Q: The target is a toxin from Alphaproteobacteria, possibly just one domain: MIEIRFSNAAENDLAQIDTYSVSTFGNAVAADYMGGFTGAFRKLRDFPEAGRAMPALGRGIRYLSYRQHGIVYQFTGDDLLIVRIIHHAMDARRAVKQVKP

The starting antibody Fv is: VH: QVQLVQSGAEVKKPGASVKVSCKASGYQNRFQQYNWMRQAPGQGLEWMGWILRLNKTPKYADKFQGRVTFTLDTSISTAYMELSRLRSDDTAVYYCARMDLINPFVEYWGQGTLVTVSS VL: DVVMTQSPLSLPVTLGQPASISCRSSQSLLSSEGKTLLHWYLQKPGQSPQLLIYKVSNRASGVPDRFSGSGSGTDFTLKISRVEAEDVGVYYCMQTLQDPRTFGQGTKLEIK

In silico complex, binder last:
């Protein structure tokens, strides 16, 4: 059985997502959203290659979408490390808000 | 290496309170859950409740509701159990155990804390 | 509360012989997600309990393959194919389907 571990950065990402979700959508919606992360991580434990390979970011780096976020993780055969959790909409909004010179 | 180290044995009089600490070393994550159990001398195991690291929300077995308080200080990775209005039948070894909501095969137990309640 | 009933409560066994411990729950332990939340623990003399089997049949890390679990619904069995001296202790089944989480009474395994 592969153990899922979290980097310090990923732990901080989850904390920020929880805080943002509570303040923006309220406790009930935030609890449902954060609960869904446990399901996504259990899926990776059972199917470590479920995410899309992203070798440009490093050896064994993969990406799995969960709702509004992407889970960036590293799987090298025996170890699975959650590296970061990034927000899809924030990335898209950032791109749309780019100011042309 | 994860290790759970509990505070030392205590002797209390009826009506007093006791607070047992459980310090975790090593790897931490938000999906870890600290469970508290007790075992009276020569008896089986009894679940008292848990506290989830994610939101520090405790859950208590109904039998202990109103007498027990679980807290968690994440800055020093230490869980606490406080049991008030002690009776002689609260004499037991108290255990903390850390379970993981994502990795069910990973589970660590403290060494146990003997609490003796005698007049 | 879900009542967990073990039998036997005392189990003297000759070294190298098989052992079997029964656990019955007062209701089904099958979750809505299709997992059966029944676990086995071993408490060796003078030690804390340790996880042996989780979710009926899955061995915890480091548990020898002579230990196996089976069952469904309300009836569960822990088997040891060949008892060794290090297997001495008290075995507990535990359910985590409902709070309060509950243990069986324990089965004391001894070498006779």
């Amino acid at each position: 059985m592969i153990e899922i571990r979290f980097s310090n950065a990923a732990e901080n990402d989850l904390a920020q997502i929880d805080t943002y979700s509570v303040s923006t959508f309220g406790n009930a919606v935030a609890a449902d959203y954060m609960g869904g992360f446990t399901g996504a991580f259990r899926k990776l434990r059972d199917f470590p290659e479920a995410g899309r390979a992203m070798p440009a970011l490093g050896r064994g780096i993969r990406y799995l979408s969960y709702r509004q976020h992407g889970i960036v993780y590293q799987f090298t055969g025996d170890d699975l490390l959650i590296v970061r959790i990034i927000h899809h909409a924030m990335d898209a909004r950032r791109a749309v808000k780019q100011v042309k010179p | 290496q994860v290790q759970l180290v509990q505070s030392g044995a205590e002797v209390k009089k009826p009506g007093a309170s006791v607070k047992v600490s459980c310090k975790a070393s090593g790897y931490q994550n938000r999906f870890q859950q600290y469970n508290w159990m007790r075992q009276a001398p020569g008896q089986g195991l009894e679940w008292m409740g848990w506290i989830l690291r994610l939101n520090k929300t405790p859950k208590y077995a109904d039998k202990f509701q109103g007498r027990v308080t679980f807290t968690l200080d994440t800055s020093i990775s230490t869980a606490y159990m406080e049991l008030s209005r002690l009776r002689s039948d609260d004499t037991a070894v108290y255990y903390c155990a850390r379970m993981d909501l994502i990795n069910p095969f990973v589970e660590y137990w403290g060494q146990g804390t003997l609490v003796t309640v005698s007049s | 509360d879900v009542v967990m009933t073990q039998s036997p409560l005392s189990l003297p066994v000759t070294l190298g012989q098989p052992a079997s411990i029964s656990c019955r729950s007062s209701q089904s332990l099958l979750s809505s997600e299709g997992k059966t939340l029944l676990h086995w623990y071993l408490q060796k003399p003078g030690q804390s309990p340790q996880l042996l089997i989780y979710k009926v049949s899955n061995r915890a890390s480091g548990v020898p393959d002579r230990f196996s679990g089976s069952g469904s619904g309300t009836d569960f069995t822990l088997k040891i194919s060949r008892v060794e001296a290090e297997d001495v202790g008290v075995y507990y089944c535990m359910q985590t389907l409902q709070d309060p989480r509950t243990f069986g009474q324990g089965t004391k395994l001894e070498i006779k």

How does it sit?

A: Numbering each chain sequentially, VH Y27, N29, R30 and F31 in CDR-H1 cover target F6 and the neighboring helices. CDR-H3 lays VH I102 against target I4, F6 and F41. All structures here are computed, and every verdict on binding is a prediction drawn from a modelled interface, not a measurement.

Q: What about VH Y27->S, N29->D and F31->L? All three original residues touch target F6.

A: Computed binding goes down sharply, and the mutant has no reliable pose. Losing two aromatic rings and adding charge near target F6 may be responsible.

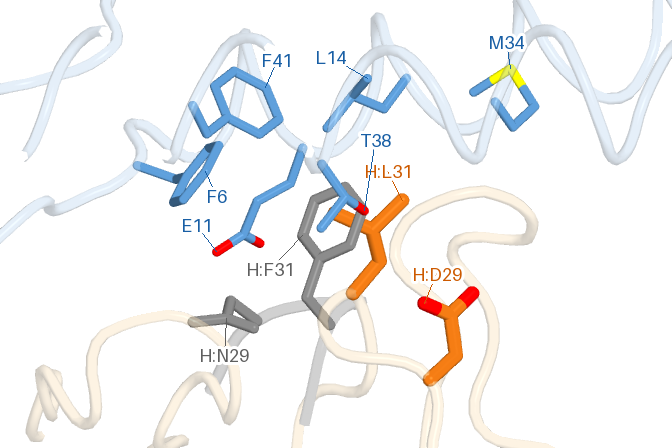
VH F31->L and N29->D near target F6, L14 and F41, with old side chains gray, new ones orange and target residues blue. In every panel, a dashed line is a polar contact in that particular model; only those that persist from model to model count as bonds in the text.

Q: And VH Y27->A, L101->Y and F105->E? The originals contact target R5 and F6, R42, and M1 and E3, respectively.

A: The modelled interface deteriorates badly. Placement is uncertain, but the new glutamate could repel target E3.

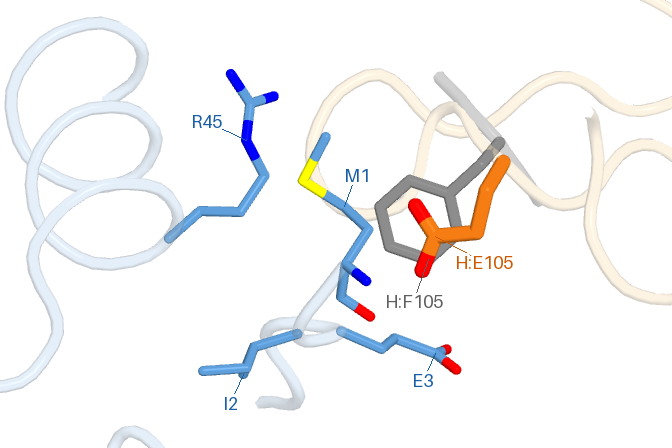
VH F105->E, overlaid on the earlier pose, near target M1 and E3.

Q: VH I102 fills a hydrophobic patch, VH N103 hydrogen-bonds to target I4's backbone, and framework VL Y54 grazes target M1. What of VH I102->T and N103->R with VL Y54->R?

A: This is computed to be very unfavorable, with no dependable structure. Threonine plausibly suits that patch poorly, and arginines add positive charge to a site already holding target R42 and R45.

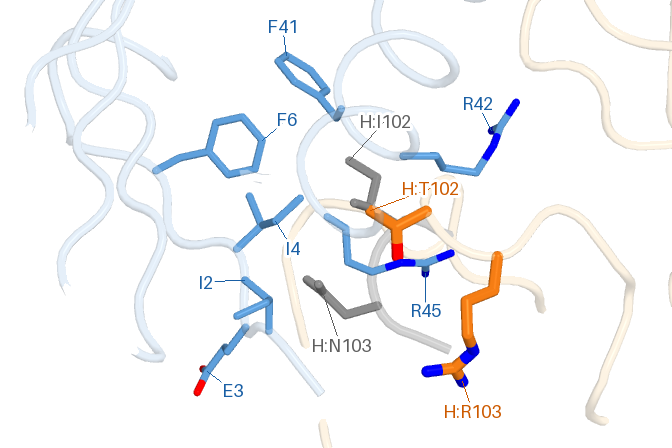
VH I102->T and N103->R near target I4, F41 and R45.

Q: Suppose VH I102->P changes that same patch, while VH F105->H and VL Y54->S replace neighbors of target M1?

A: Computed binding falls steeply, and the contacts cannot be assigned. Proline may distort a loop whose backbone bonds to target R45.

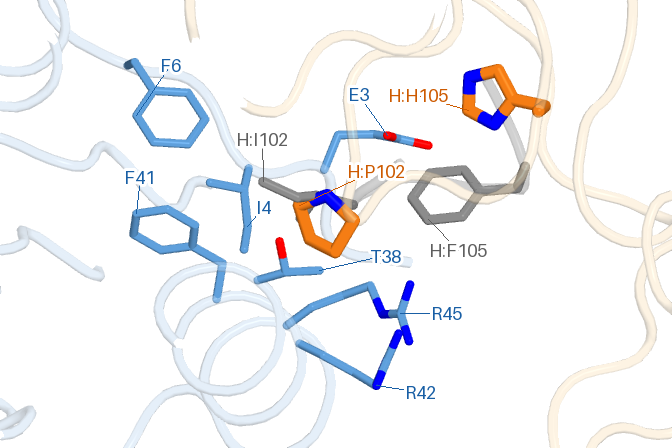
VH I102->P and F105->H near target E3, I4 and F41.

Q: How about VH N29->L, R30->K and P104->W? The asparagine touches target F6, the arginine salt-bridges target E11, and the proline skims target R45.

A: The modelled interface deteriorates greatly, so the starting design remains the current lead. Without a trustworthy pose, the cause stays open.

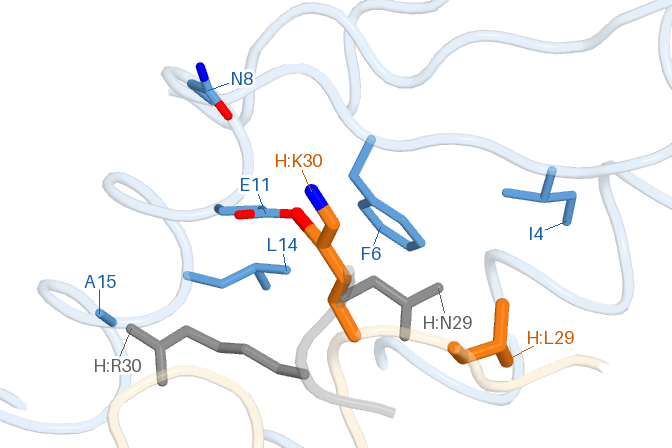
VH R30->K and N29->L near target F6, E11 and L14.

Q: What about VH R30->I, F31->L and P104->E? Besides that arginine and proline, this replaces a ring resting on target F6, L14, T38 and F41.

A: Computed binding goes up greatly, making this mutant the current lead. VH E104 salt-bridges target R42, which also gains a bond to VH I102's backbone. VH I30 keeps the backbone bond to target E11 while VH R53 takes over the salt bridge. VH L31 still touches target F6 and F41, VH L54 gains target L14, and VH F105 leaves target M1. The new charge pairing probably helps, though no swap is isolated.

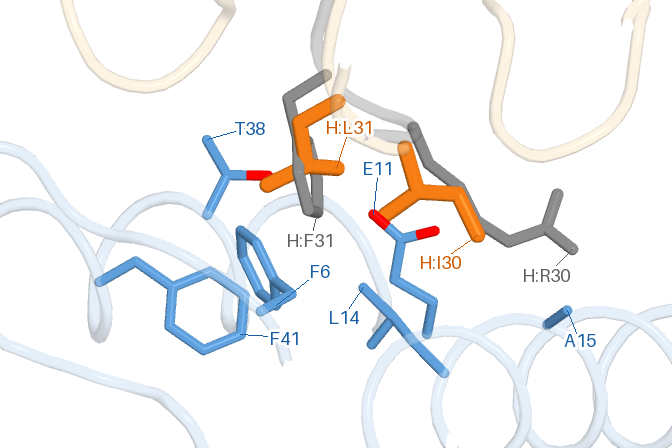
VH F31->L and R30->I near target F6, E11 and F41.

Q: From there, what do VH N55->Y, N103->H and E104->W do? The asparagines hydrogen-bond to target D18 and R45, and the glutamate pairs with target R42.

A: They are computed to be strongly unfavorable, leaving no clear pose. Bulky rings likely substitute poorly for those polar links.

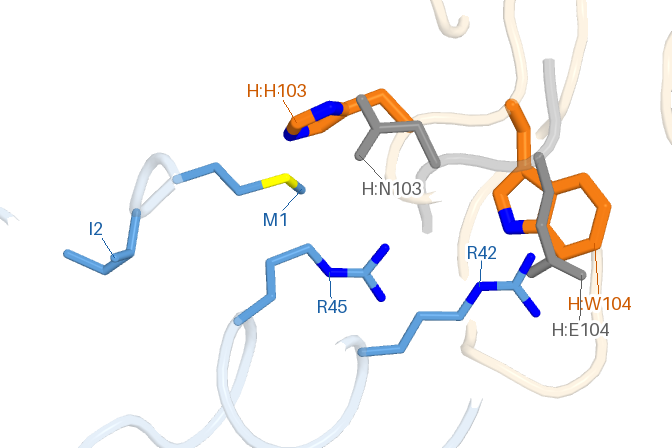
VH N103->H and E104->W near target R42 and R45.

Q: And VH I30->V, L31->Y and L54->T? The first position touches target E11, the second target F6 and F41, and the third, in CDR-H2, target L14, A15 and D18.

A: The modelled interface deteriorates markedly. VH V30 touches target E11 and L14 without the backbone bond, while VH Y31 meets target T38 and F41 and bonds to target M34's backbone. VH T54 makes no lasting contact, and VH N103 releases target R45. The losses seem to outweigh the gains.

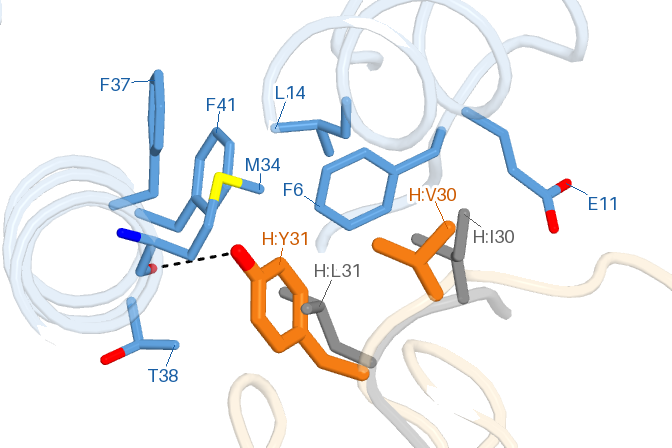
VH L31->Y and I30->V near target E11, M34 and F41.

Q: What about VH L54->V and I102->V? The leucine has those same helix contacts, and the isoleucine touches target I4, F6, F41, R42 and R45.

A: Computed binding drops a long way. VH V54 reaches only target L14, and VH V102 only target R42 and R45. Valine is hydrophobic too, but apparently too short at one or both sites.

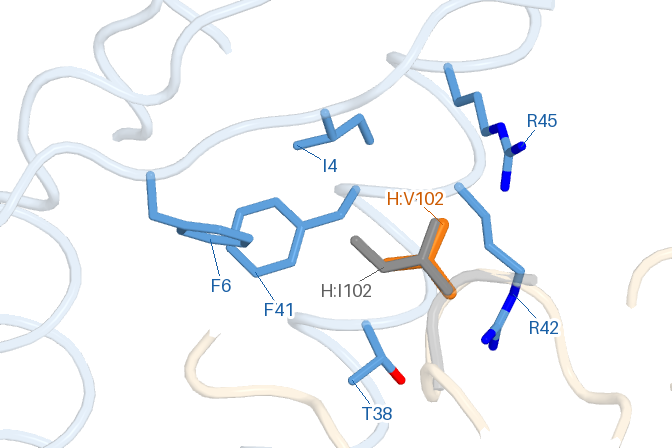
VH I102->V near target I4, F6 and F41.

Q: VH I30 and N103 hydrogen-bond to target E11 and R45, respectively. How do VH I30->L and N103->G fare?

A: The pair is computed to be highly unfavorable and cannot be placed reliably. Glycine removes a bonding side chain and may loosen CDR-H3, while leucine's different branching could also matter.

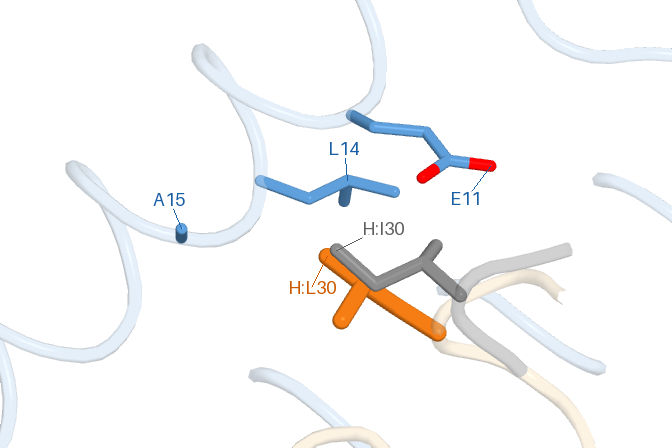
VH I30->L near target E11, L14 and A15.

Q: What of VH N29->S, VH L54->D and VL E33->D? The first original touches target F6, the second the helix bearing target D18, and the third salt-bridges target R42.

A: The modelled interface deteriorates severely, with no settled pose. VH D54 might repel target D18, and the shorter VL D33 might miss its partner.

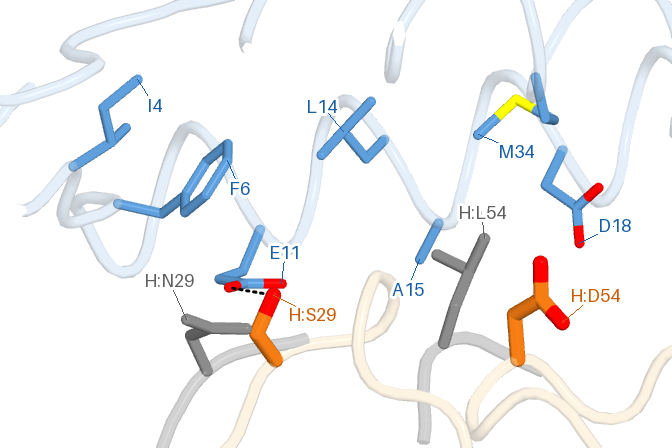
VH L54->D and N29->S near target F6, L14 and D18.

Q: And VH R53->Q with E104->K, at the salt bridges to target E11 and R42?

A: Computed binding goes down heavily. The geometry is unresolved, but neither replacement can keep its bridge, and lysine would probably repel target R42.

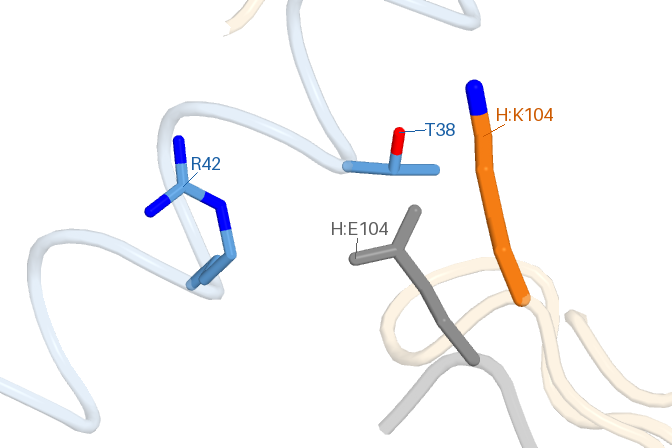
VH E104->K near target T38 and R42.

Q: What about VH L31->M, L54->M and E104->D? The originals' partners include target F6 and F41, L14, and R42, respectively.

A: This mutant is computed to be very unfavorable. VH M31 keeps its contacts, but VH M54 shifts to target M34 and VH D104 pairs with target R45 instead. VH N103 trades target R45 for E3 and I4, and VH I30 gains target L14. The bonds from VH I102 to target R42 and VL K35 to target D46 disappear. Side-chain length and shape seem to matter even when chemistry is conserved.

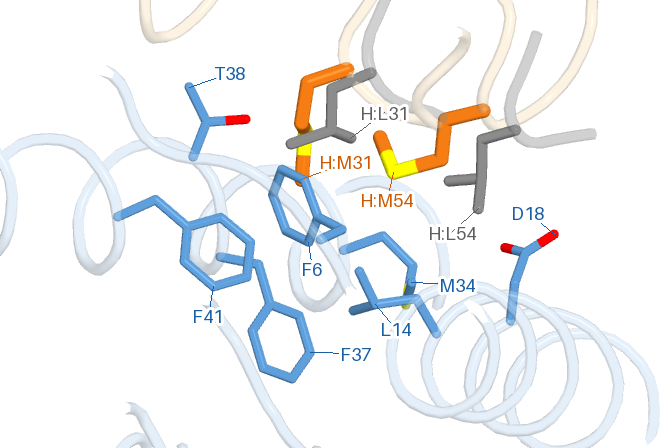
VH L31->M and L54->M near target F6, L14 and M34.

Q: VH N29 touches target F6, and VL K35 in CDR-L1 salt-bridges target D46. What follows from VH N29->H and VL K35->Y?

A: The modelled interface improves, and this becomes the current lead. VH H29 stays against target F6, although VH L31 loses that contact. VL Y35 rests on target D46 and hydrogen-bonds to both it and target R45. Neutral tyrosine may suit these oppositely charged neighbors better than lysine, but either swap could contribute.

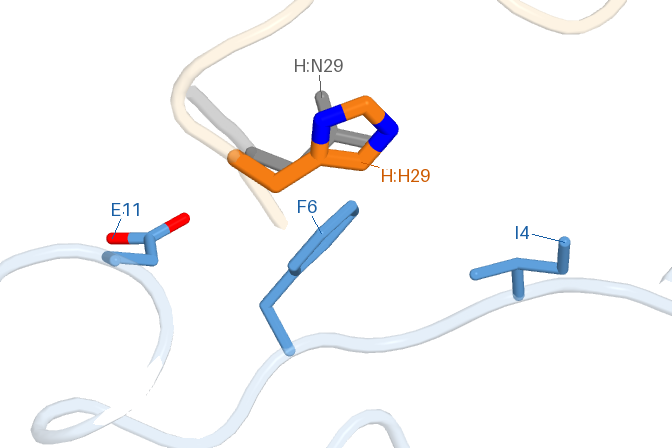
VH N29->H near target I4, F6 and E11.

Q: And VH Y27->E with I30->Y? The old tyrosine lies on target R5 and bonds to target F6's backbone, and the isoleucine touches target E11 and A15.

A: Computed binding falls far below the current lead's. VH E27 sits near target E3, suggesting repulsion. VH Y30 touches target E11, L14 and A15 but lacks the backbone bond, and VH L54 loses target D18.

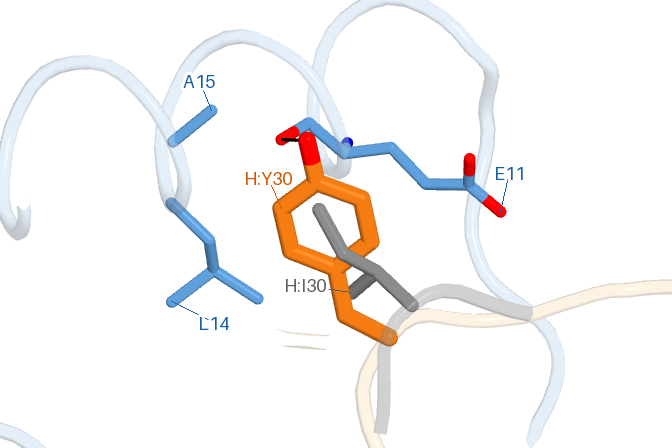
VH I30->Y near target E11, L14 and A15.

Q: Which design comes out best overall?

A: The one carrying VH N29->H, R30->I, F31->L and P104->E with VL K35->Y: VH: QVQLVQSGAEVKKPGASVKVSCKASGYQHILQQYNWMRQAPGQGLEWMGWILRLNKTPKYADKFQGRVTFTLDTSISTAYMELSRLRSDDTAVYYCARMDLINEFVEYWGQGTLVTVSS VL: DVVMTQSPLSLPVTLGQPASISCRSSQSLLSSEGYTLLHWYLQKPGQSPQLLIYKVSNRASGVPDRFSGSGSGTDFTLKISRVEAEDVGVYYCMQTLQDPRTFGQGTKLEIK

Its computed binding is far above the start's and its interface is confidently modelled, although VL K55 lies near the like-charged target R45.

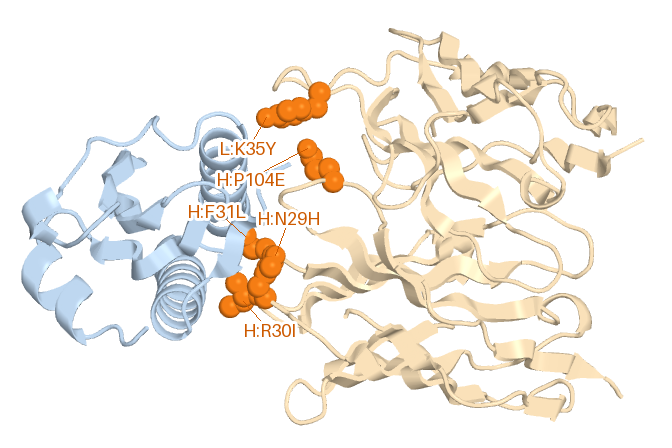
The whole final complex, with the target pale blue, the binder pale orange and side chains changed from the start as orange spheres.

Q: So what does this target want from a binder?

A: Since the swaps come in groups, individual preferences are inferences. The predictions favor aliphatic side chains with enough reach: VH I102 on target I4, F6 and F41, VH L31 on target F41, and VH L54 on target L14. The rings of VH Y27 and H29 cover target R5 and F6, while VH I30 holds a backbone bond to target E11.

On the charged side, they favor glutamates at VH 104 and VL 33 for target R42, and neutral hydrogen-bonders, VH N103 and VL Y35, around target R45 and D46. They disfavor shortening the hydrophobic side chains or glutamates, putting bulky rings at VH 103 and 104, and bringing like charges toward target E3, D18 or R42.